Substitutions in a minibinder against a pentapeptide repeat protein

The target, a pentapeptide repeat-containing protein from Streptosporangiales (possibly one domain of it): MQADGSVFDGCTYGLLKVEGGDWSYVGLAGADLRGSVFRGTRLREADLSGARLEGAELRRADLSGASLRGADLTRCDLRGSDLSTLDPLTVTLKNAIIDPFQATVVAGALGLDVRE

The starting binder, 94 residues long: QRDSLSSITVILQRPAPPNGKSGPPLKLEIRASAPDSKETLAAAEAAVKVFESAQREGLLDPDNDGEFTEEDLDRIREAFRKEGVDNVEIKVED

Predicted structure:
């Protein structure tokens, strides 16, 4: 196994798993969370600025008020999470997985007027 | 902030070997119990630091077929202790 951080070559990460729980206000600026799993975890007001979250799962997480400025969410599965306070211009979202409702939230945060 | 007794539980897990081979236990379940919210946050942050260190050291590599050693477990406990979190249970699981 290479130890050089080849995050896109296979499953060399994603081995921190957290199910539920209250991690609100946690300070994880710049943390290496690639491939980690946070399912249903309360992360209100957490500092995730600059965090590496490539390939992570943040499913059904409460991210209200969390700082994600500078975070890398490439290929991150965000489905079911509250993205209402996410500023999409400050994060990397390439190939992030969202559901259609979240797509409307992201579009609105970008200033789009979403209509039926 | 209200203080409350709580715990965090995290799993550090090796991915299954790429060719489906059986091997030693693949995961550590770490439960840290804390008497208040400040200590709970410290435990959560310590858990992430432990994960980062384990990744860096190859402990969680898919091809690592070694046992989780008592030295590994002791280093994990020490990481929590440095953050003031002493009530840490570690369970090695298949």
């Amino acid at each position: 196994m290479q130890a050089d951080g080849s995050v896109f070559d296979g499953c060399t990460y994603g081995l921190l798993k957290v199910e539920g729980g209250d991690w609100s206000y946690v300070g994880l600026a710049g943390a290496d969370l690639r491939g980690s799993v946070f399912r249903g975890t309360r992360l209100r007001e957490a500092d995730l600025s600059g965090a590496r979250l490539e390939g992570a799962e943040l499913r059904r997480a409460d991210l209200s008020g969390a700082s994600l400025r500078g975070a890398d969410l490439t290929r991150c599965d965000l489905r079911g999470s509250d993205l209402s306070t996410l500023d999409p211009l400050t994060v990397t979202l390439k190939n992030a997985i969202i559901d259609p409702f979240q797509a409307t939230v992201v579009a609105g945060a970008l200033g789009l007027d979403v209509r039926e | 902030q209200r203080d409350s007794l709580s715990s965090i539980t995290v799993i550090l897990q090796r991915p299954a070997p790429p060719n489906g081979k059986s091997g030693p236990p693949l995961k550590l379940e770490i439960r840290a119990s804390a008497p208040d919210s400040k200590e709970t946050l410290a435990a959560a942050e310590a858990a992430v630091k432990v994960f980062e260190s384990a990744q860096r050291e190859g402990l969680l590599d898919p091809d690592n077929d070694g046992e989780f050693t008592e030295e590994d477990l002791d280093r994990i406990r020490e990481a929590f202790r440095k953050e003031g979190v002493d009530n840490v249970e570690i369970k090695v699981e298949d």

The site spanned the target's strand residues Leu16 to Val18 and nearby loops, including Trp23 to Leu28 and Asp32 to Arg34. The binder's first strand paired with the backbone of target Leu15 and Lys17, while its first helix lay across target Trp23, Val26, Leu28 and Leu33. Every structure and binding outcome here was computed, not measured. Each candidate was compared with the parent sequence, meaning the best design up to that point.

The first candidate changed binder Ser37 to Ala and ranked far worse. This serine, in the first helix, had no steady contact with the target, yet the variant could not be docked with confidence. The contacts did not explain why.

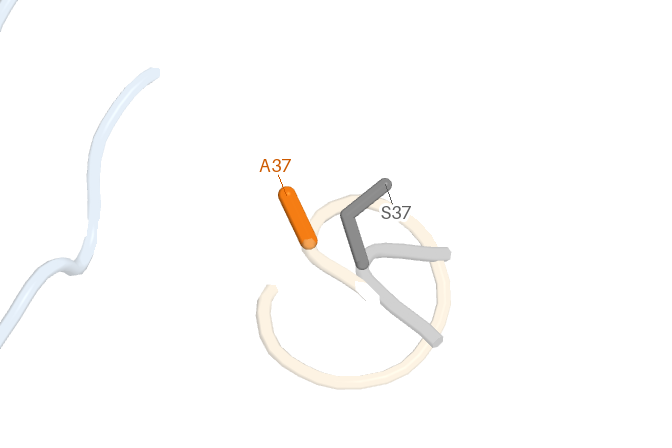
Ser37 to Ala, laid onto the parent's pose, with the old side chain gray, the new one orange and no target residue (blue in these close-ups) near enough to draw. Here and below, any dashes link polar atoms that lie close in one sampled model; a bond that most other predictions lack is treated as absent in the text.

Changing Gln13 to Thr, in the binder's first strand, had a negative predicted effect. Glutamine had rested against target Leu15 and hydrogen-bonded to target Lys17. The shorter, branched threonine did neither, keeping only the backbone pairing with Leu15.

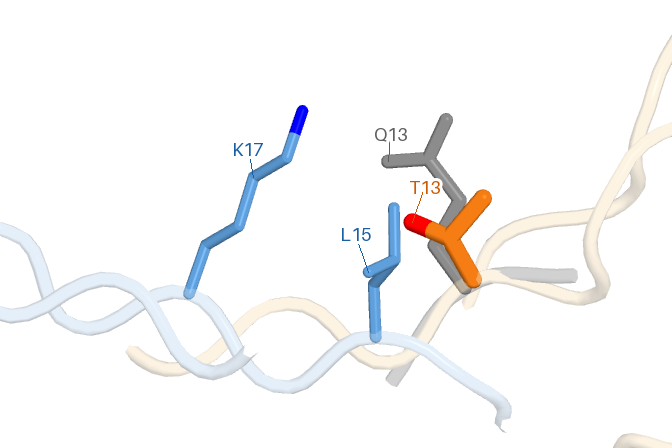
Gln13 to Thr, with target Leu15 and Lys17.

With Ile11 to Ala, on the same strand, the ranking was essentially unchanged. Both residues met target Lys17 through a backbone-to-backbone hydrogen bond, which needs no large side chain.

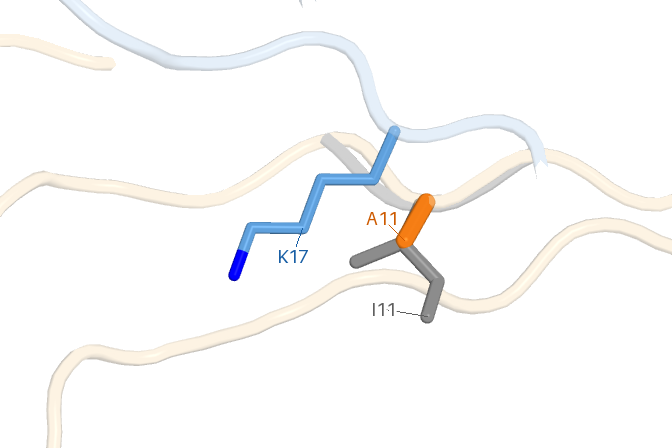
Ile11 to Ala, with target Lys17.

Leu41 to Arg, in the binder's first helix, ranked better and became the parent sequence. Arginine lay against target Tyr25 and Val26 just as leucine had, so the contacts gave no clear reason. Its long stem can supply nonpolar packing while its charged tip reaches water, which may suit a partly exposed position.

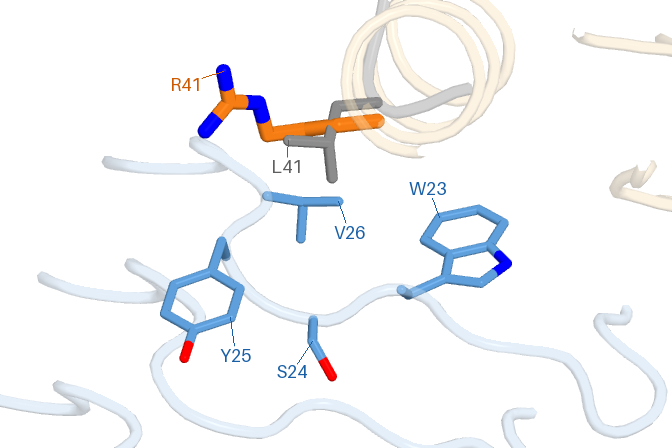
Leu41 to Arg, with target Trp23, Ser24, Tyr25 and Val26.

For Val48 to Ser, further along that helix, the predicted effect was negative. Valine had nestled among target Trp23, Leu28 and Leu33, whereas serine reached only Leu28. Binder Ala47 and Phe51 picked up Trp23 and Leu33, but binder Arg41 and Glu45 lost touch with target Val26. A small hydroxyl-bearing side chain was probably a poor filler for this hydrophobic patch.

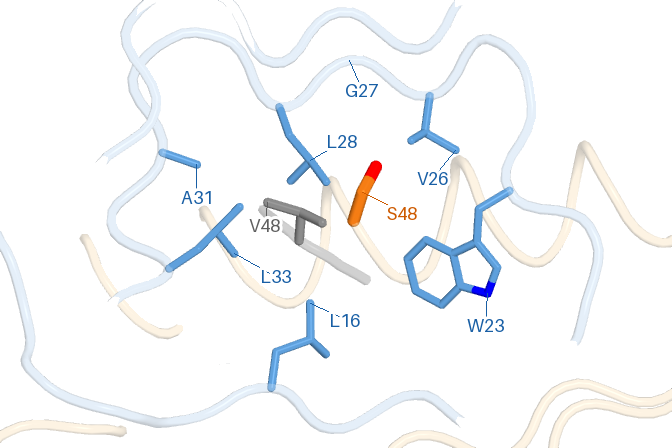
Val48 to Ser, with target residues including Trp23, Leu28 and Leu33.

The candidate with Gln13 to Lys ranked far worse. Like threonine, lysine kept the backbone pairing but lost the packing on target Leu15 and the bond to target Lys17. Binder Leu12 also came off target Leu16, and binder Asp36 ended up near the like-charged target Asp22. Placing a positive charge near Lys17 may have added to the damage.

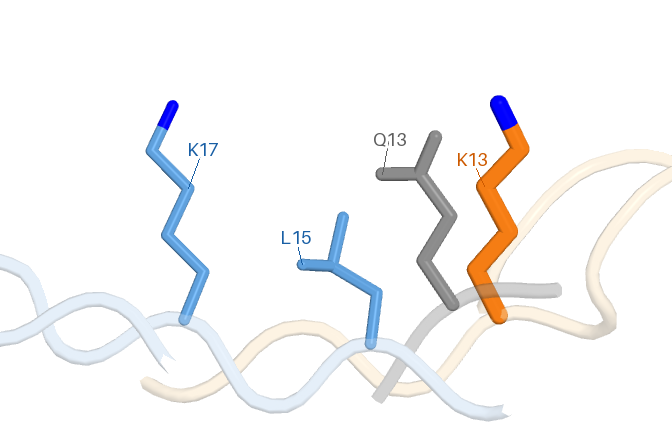
Gln13 to Lys, with target Leu15 and Lys17.

Leu60 to Val, in a binder loop, also ranked worse. Both side chains touched target Gly14, so no lost contact accounted for it. Valine's shorter, branched shape may have fitted the loop less well.

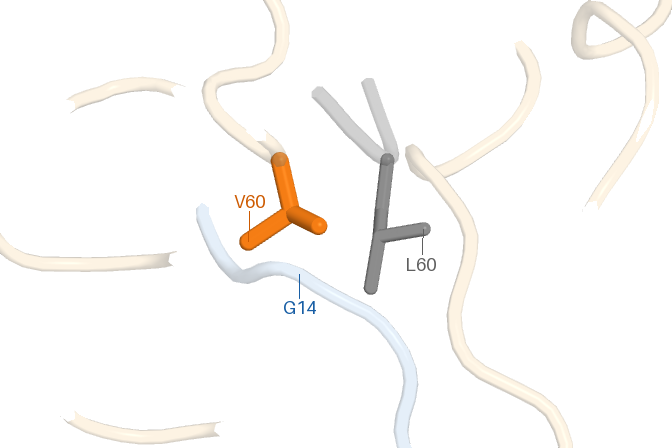
Leu60 to Val, with target Gly14.

Gln13 to Ala had a roughly neutral predicted effect. Alanine gave up the hydrogen bond to target Lys17 but kept both the backbone pairing and the packing with target Leu15. Since threonine and lysine had each lost that packing, a close fit against Leu15 seemed to matter more than the bond to Lys17.

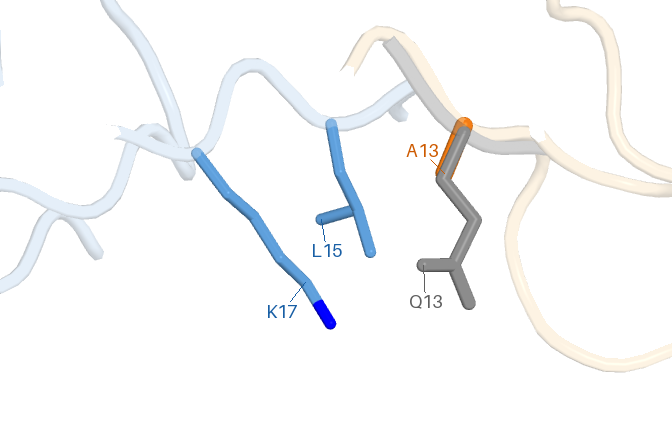
Gln13 to Ala, with target Leu15 and Lys17.

Replacing the new helix residue, Arg41 to Asn, left the ranking about level, and arginine stayed. Asparagine let go of target Tyr25, still touched Val26 and hydrogen-bonded to the backbone of target Ser24. The position therefore appeared not to need a positive charge, as either polar residue served.

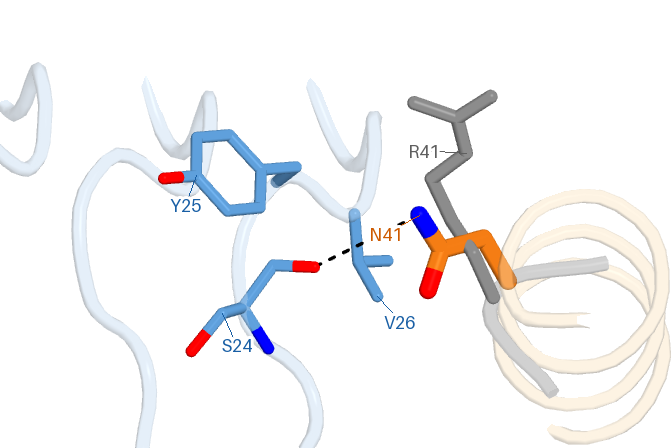
Arg41 to Asn, with target Ser24, Tyr25 and Val26.

For Gln55 to Lys, late in the binder's first helix, the predicted effect was positive, and it joined Arg41 in the parent sequence. Glutamine had hydrogen-bonded to the backbone of target Gly14. Lysine instead formed a salt bridge with target Asp32 and bonded to the backbones of Asp32 and Arg34, which apparently outweighed the nearby positive charge of Arg34. Meanwhile binder Gln13 traded its bond to target Lys17 for one to the Gly14 backbone, binder Pro15 settled on target Leu15, and binder Phe51 left Gly14 and reached target Leu33.

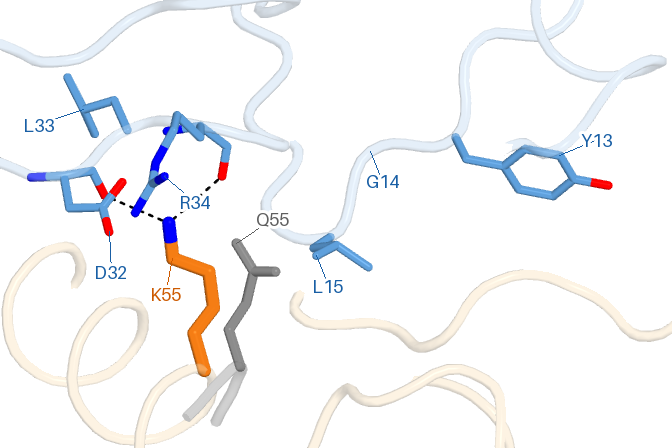
Gln55 to Lys, with target residues including Gly14, Asp32 and Arg34.

Thr40 to Ser, in the same helix, ranked worse. Either residue only grazed target Asp22, and the differences lay elsewhere: binder Gln13 lost its bond to target Gly14, binder Pro15 left target Leu15, and binder Phe51 left target Ser36. The missing methyl group may have altered how the helix sat.

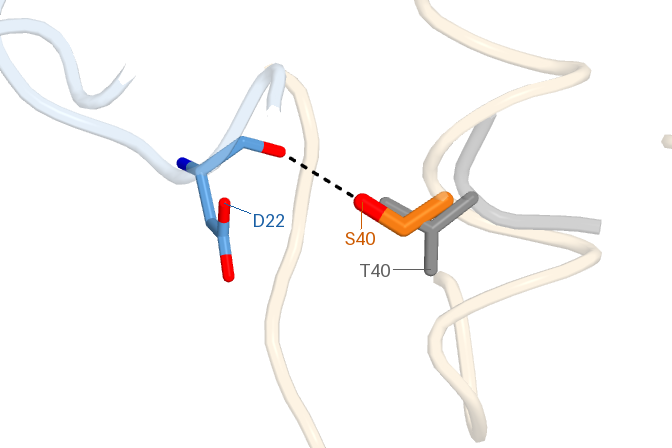
Thr40 to Ser, with target Asp22.

Ser37 to Ala was tried again on the updated parent, and its predicted effect was negative, though less severe than before. Neither residue made steady target contact. Binder Gln13 switched from target Gly14 back to Lys17, and binder Phe51 lost target Ser36. The serine may help organize the binder's own helix, although the contacts could not establish that.

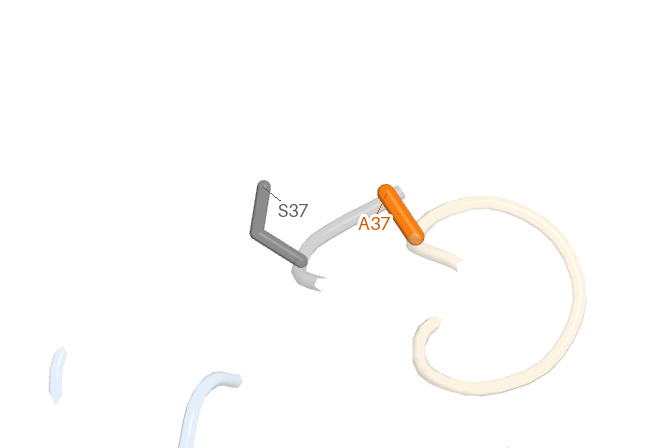
Ser37 to Ala, with no target residue near enough to draw.

Phe51 to Leu, in the binder's first helix, ranked far worse. The aromatic ring had spanned target Leu15, Leu16, Leu33 and Ser36, while leucine touched only Leu15. The binder's strand suffered too, with Val10 leaving target Val18 and Gln13 losing its Gly14 bond and Leu15 packing. Hydrophobicity alone seemed insufficient without the ring's breadth.

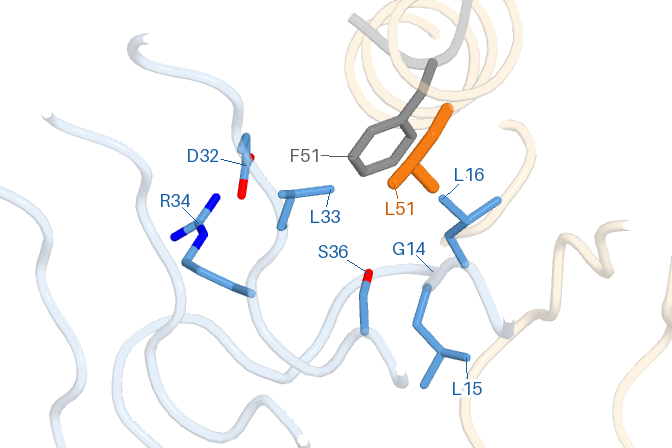
Phe51 to Leu, with target residues including Leu15, Leu16, Leu33 and Ser36.

Back on the strand, Ile11 to Gln had a negative predicted effect. The backbone bond to target Lys17 survived, but binder Gln13, Pro15 and Phe51 lost contacts with target Gly14, Leu15 and Leu33, respectively. Given that alanine had been tolerated in an earlier parent, the trouble was more plausibly the added polar group than the loss of isoleucine.

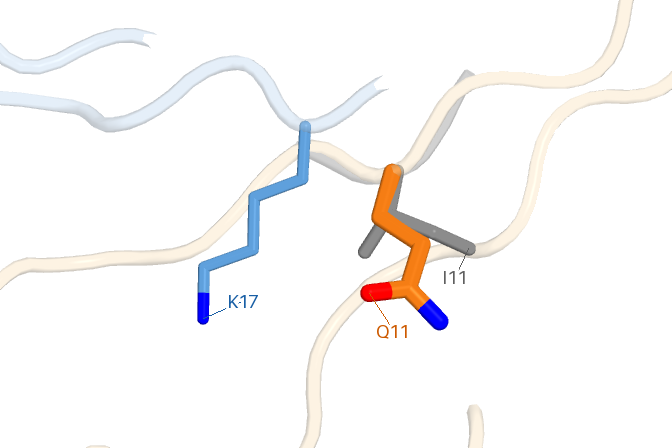
Ile11 to Gln, with target Lys17.

The neighboring substitution, Leu12 to Met, ranked worse. Methionine still packed against target Leu16, but the binder shifted on the target, taking its Val10 off target Val18 and loosening its Gln13 from target Gly14 and Leu15. The longer, more flexible side chain may have located the strand less precisely.

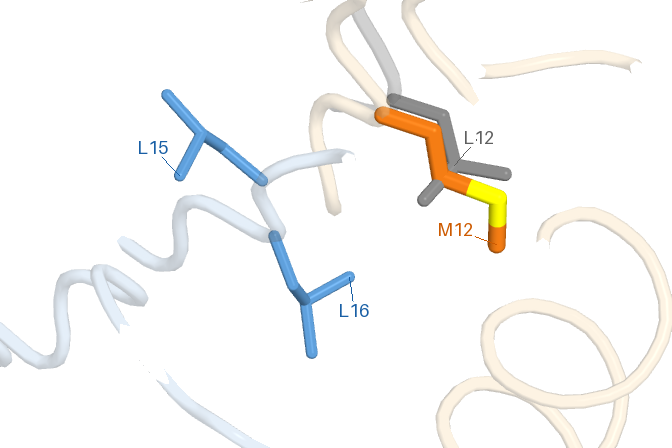
Leu12 to Met, with target Leu15 and Leu16.

With Ile11 to Asp, the predicted effect was negative. Aspartate kept the backbone bond to target Lys17 but formed no salt bridge with it, and binder Gln13 lost its bond to target Gly14. Aspartate is generally a poor strand former, and the result again suggested a preference for a nonpolar side chain here.

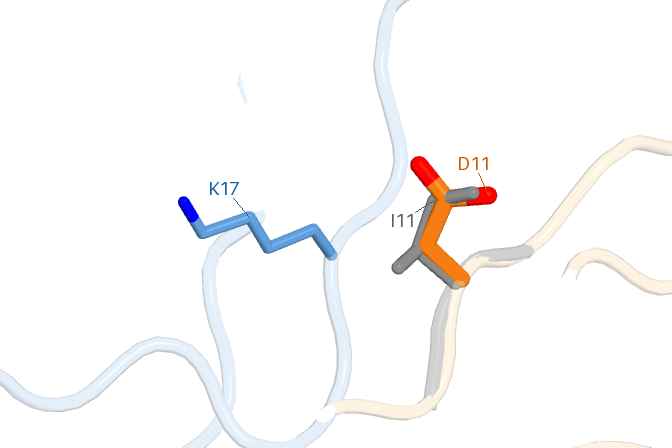
Ile11 to Asp, with target Lys17.

The best design carried Leu41 to Arg and Gln55 to Lys. It ranked far better than the start and had a confidently predicted interface.

Its sequence: QRDSLSSITVILQRPAPPNGKSGPPLKLEIRASAPDSKETRAAAEAAVKVFESAKREGLLDPDNDGEFTEEDLDRIREAFRKEGVDNVEIKVED

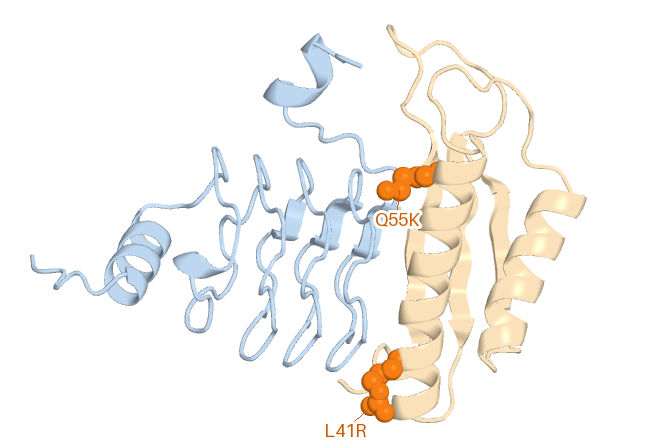
The whole final complex, with the target pale blue, the binder pale orange and the side chains that differ from the start as orange spheres.

For this target, the predictions favored a paired strand beside a hydrophobic helix face. On the binder's strand, positions 11 and 13 supplied backbone bonds to target Lys17 and Leu15. Position 11 did best with a nonpolar residue (Ile or Ala), position 12 with leucine against target Leu16, and position 13 with a residue able to pack on Leu15 (Gln or Ala). On the helix, the predictions favored valine at 48 among target Trp23, Leu28 and Leu33, and a broad aromatic ring at 51. At the margins they favored a polar residue at 41 (Arg or Asn) and lysine at 55 to pair with target Asp32. Binder Ile8, Val10 and Ala44 also covered target Trp23, and Glu45 and Glu52 bonded to the target's backbone, but none of these was varied.

The predictions argued against shrinking binder Val48 or Phe51, against Thr or Lys at 13, against Gln or Asp at 11, and against Met at 12. Even mild substitutions at binder Ser37, Thr40 and Leu60 ranked worse, so having little contact with the target did not make a position free to change.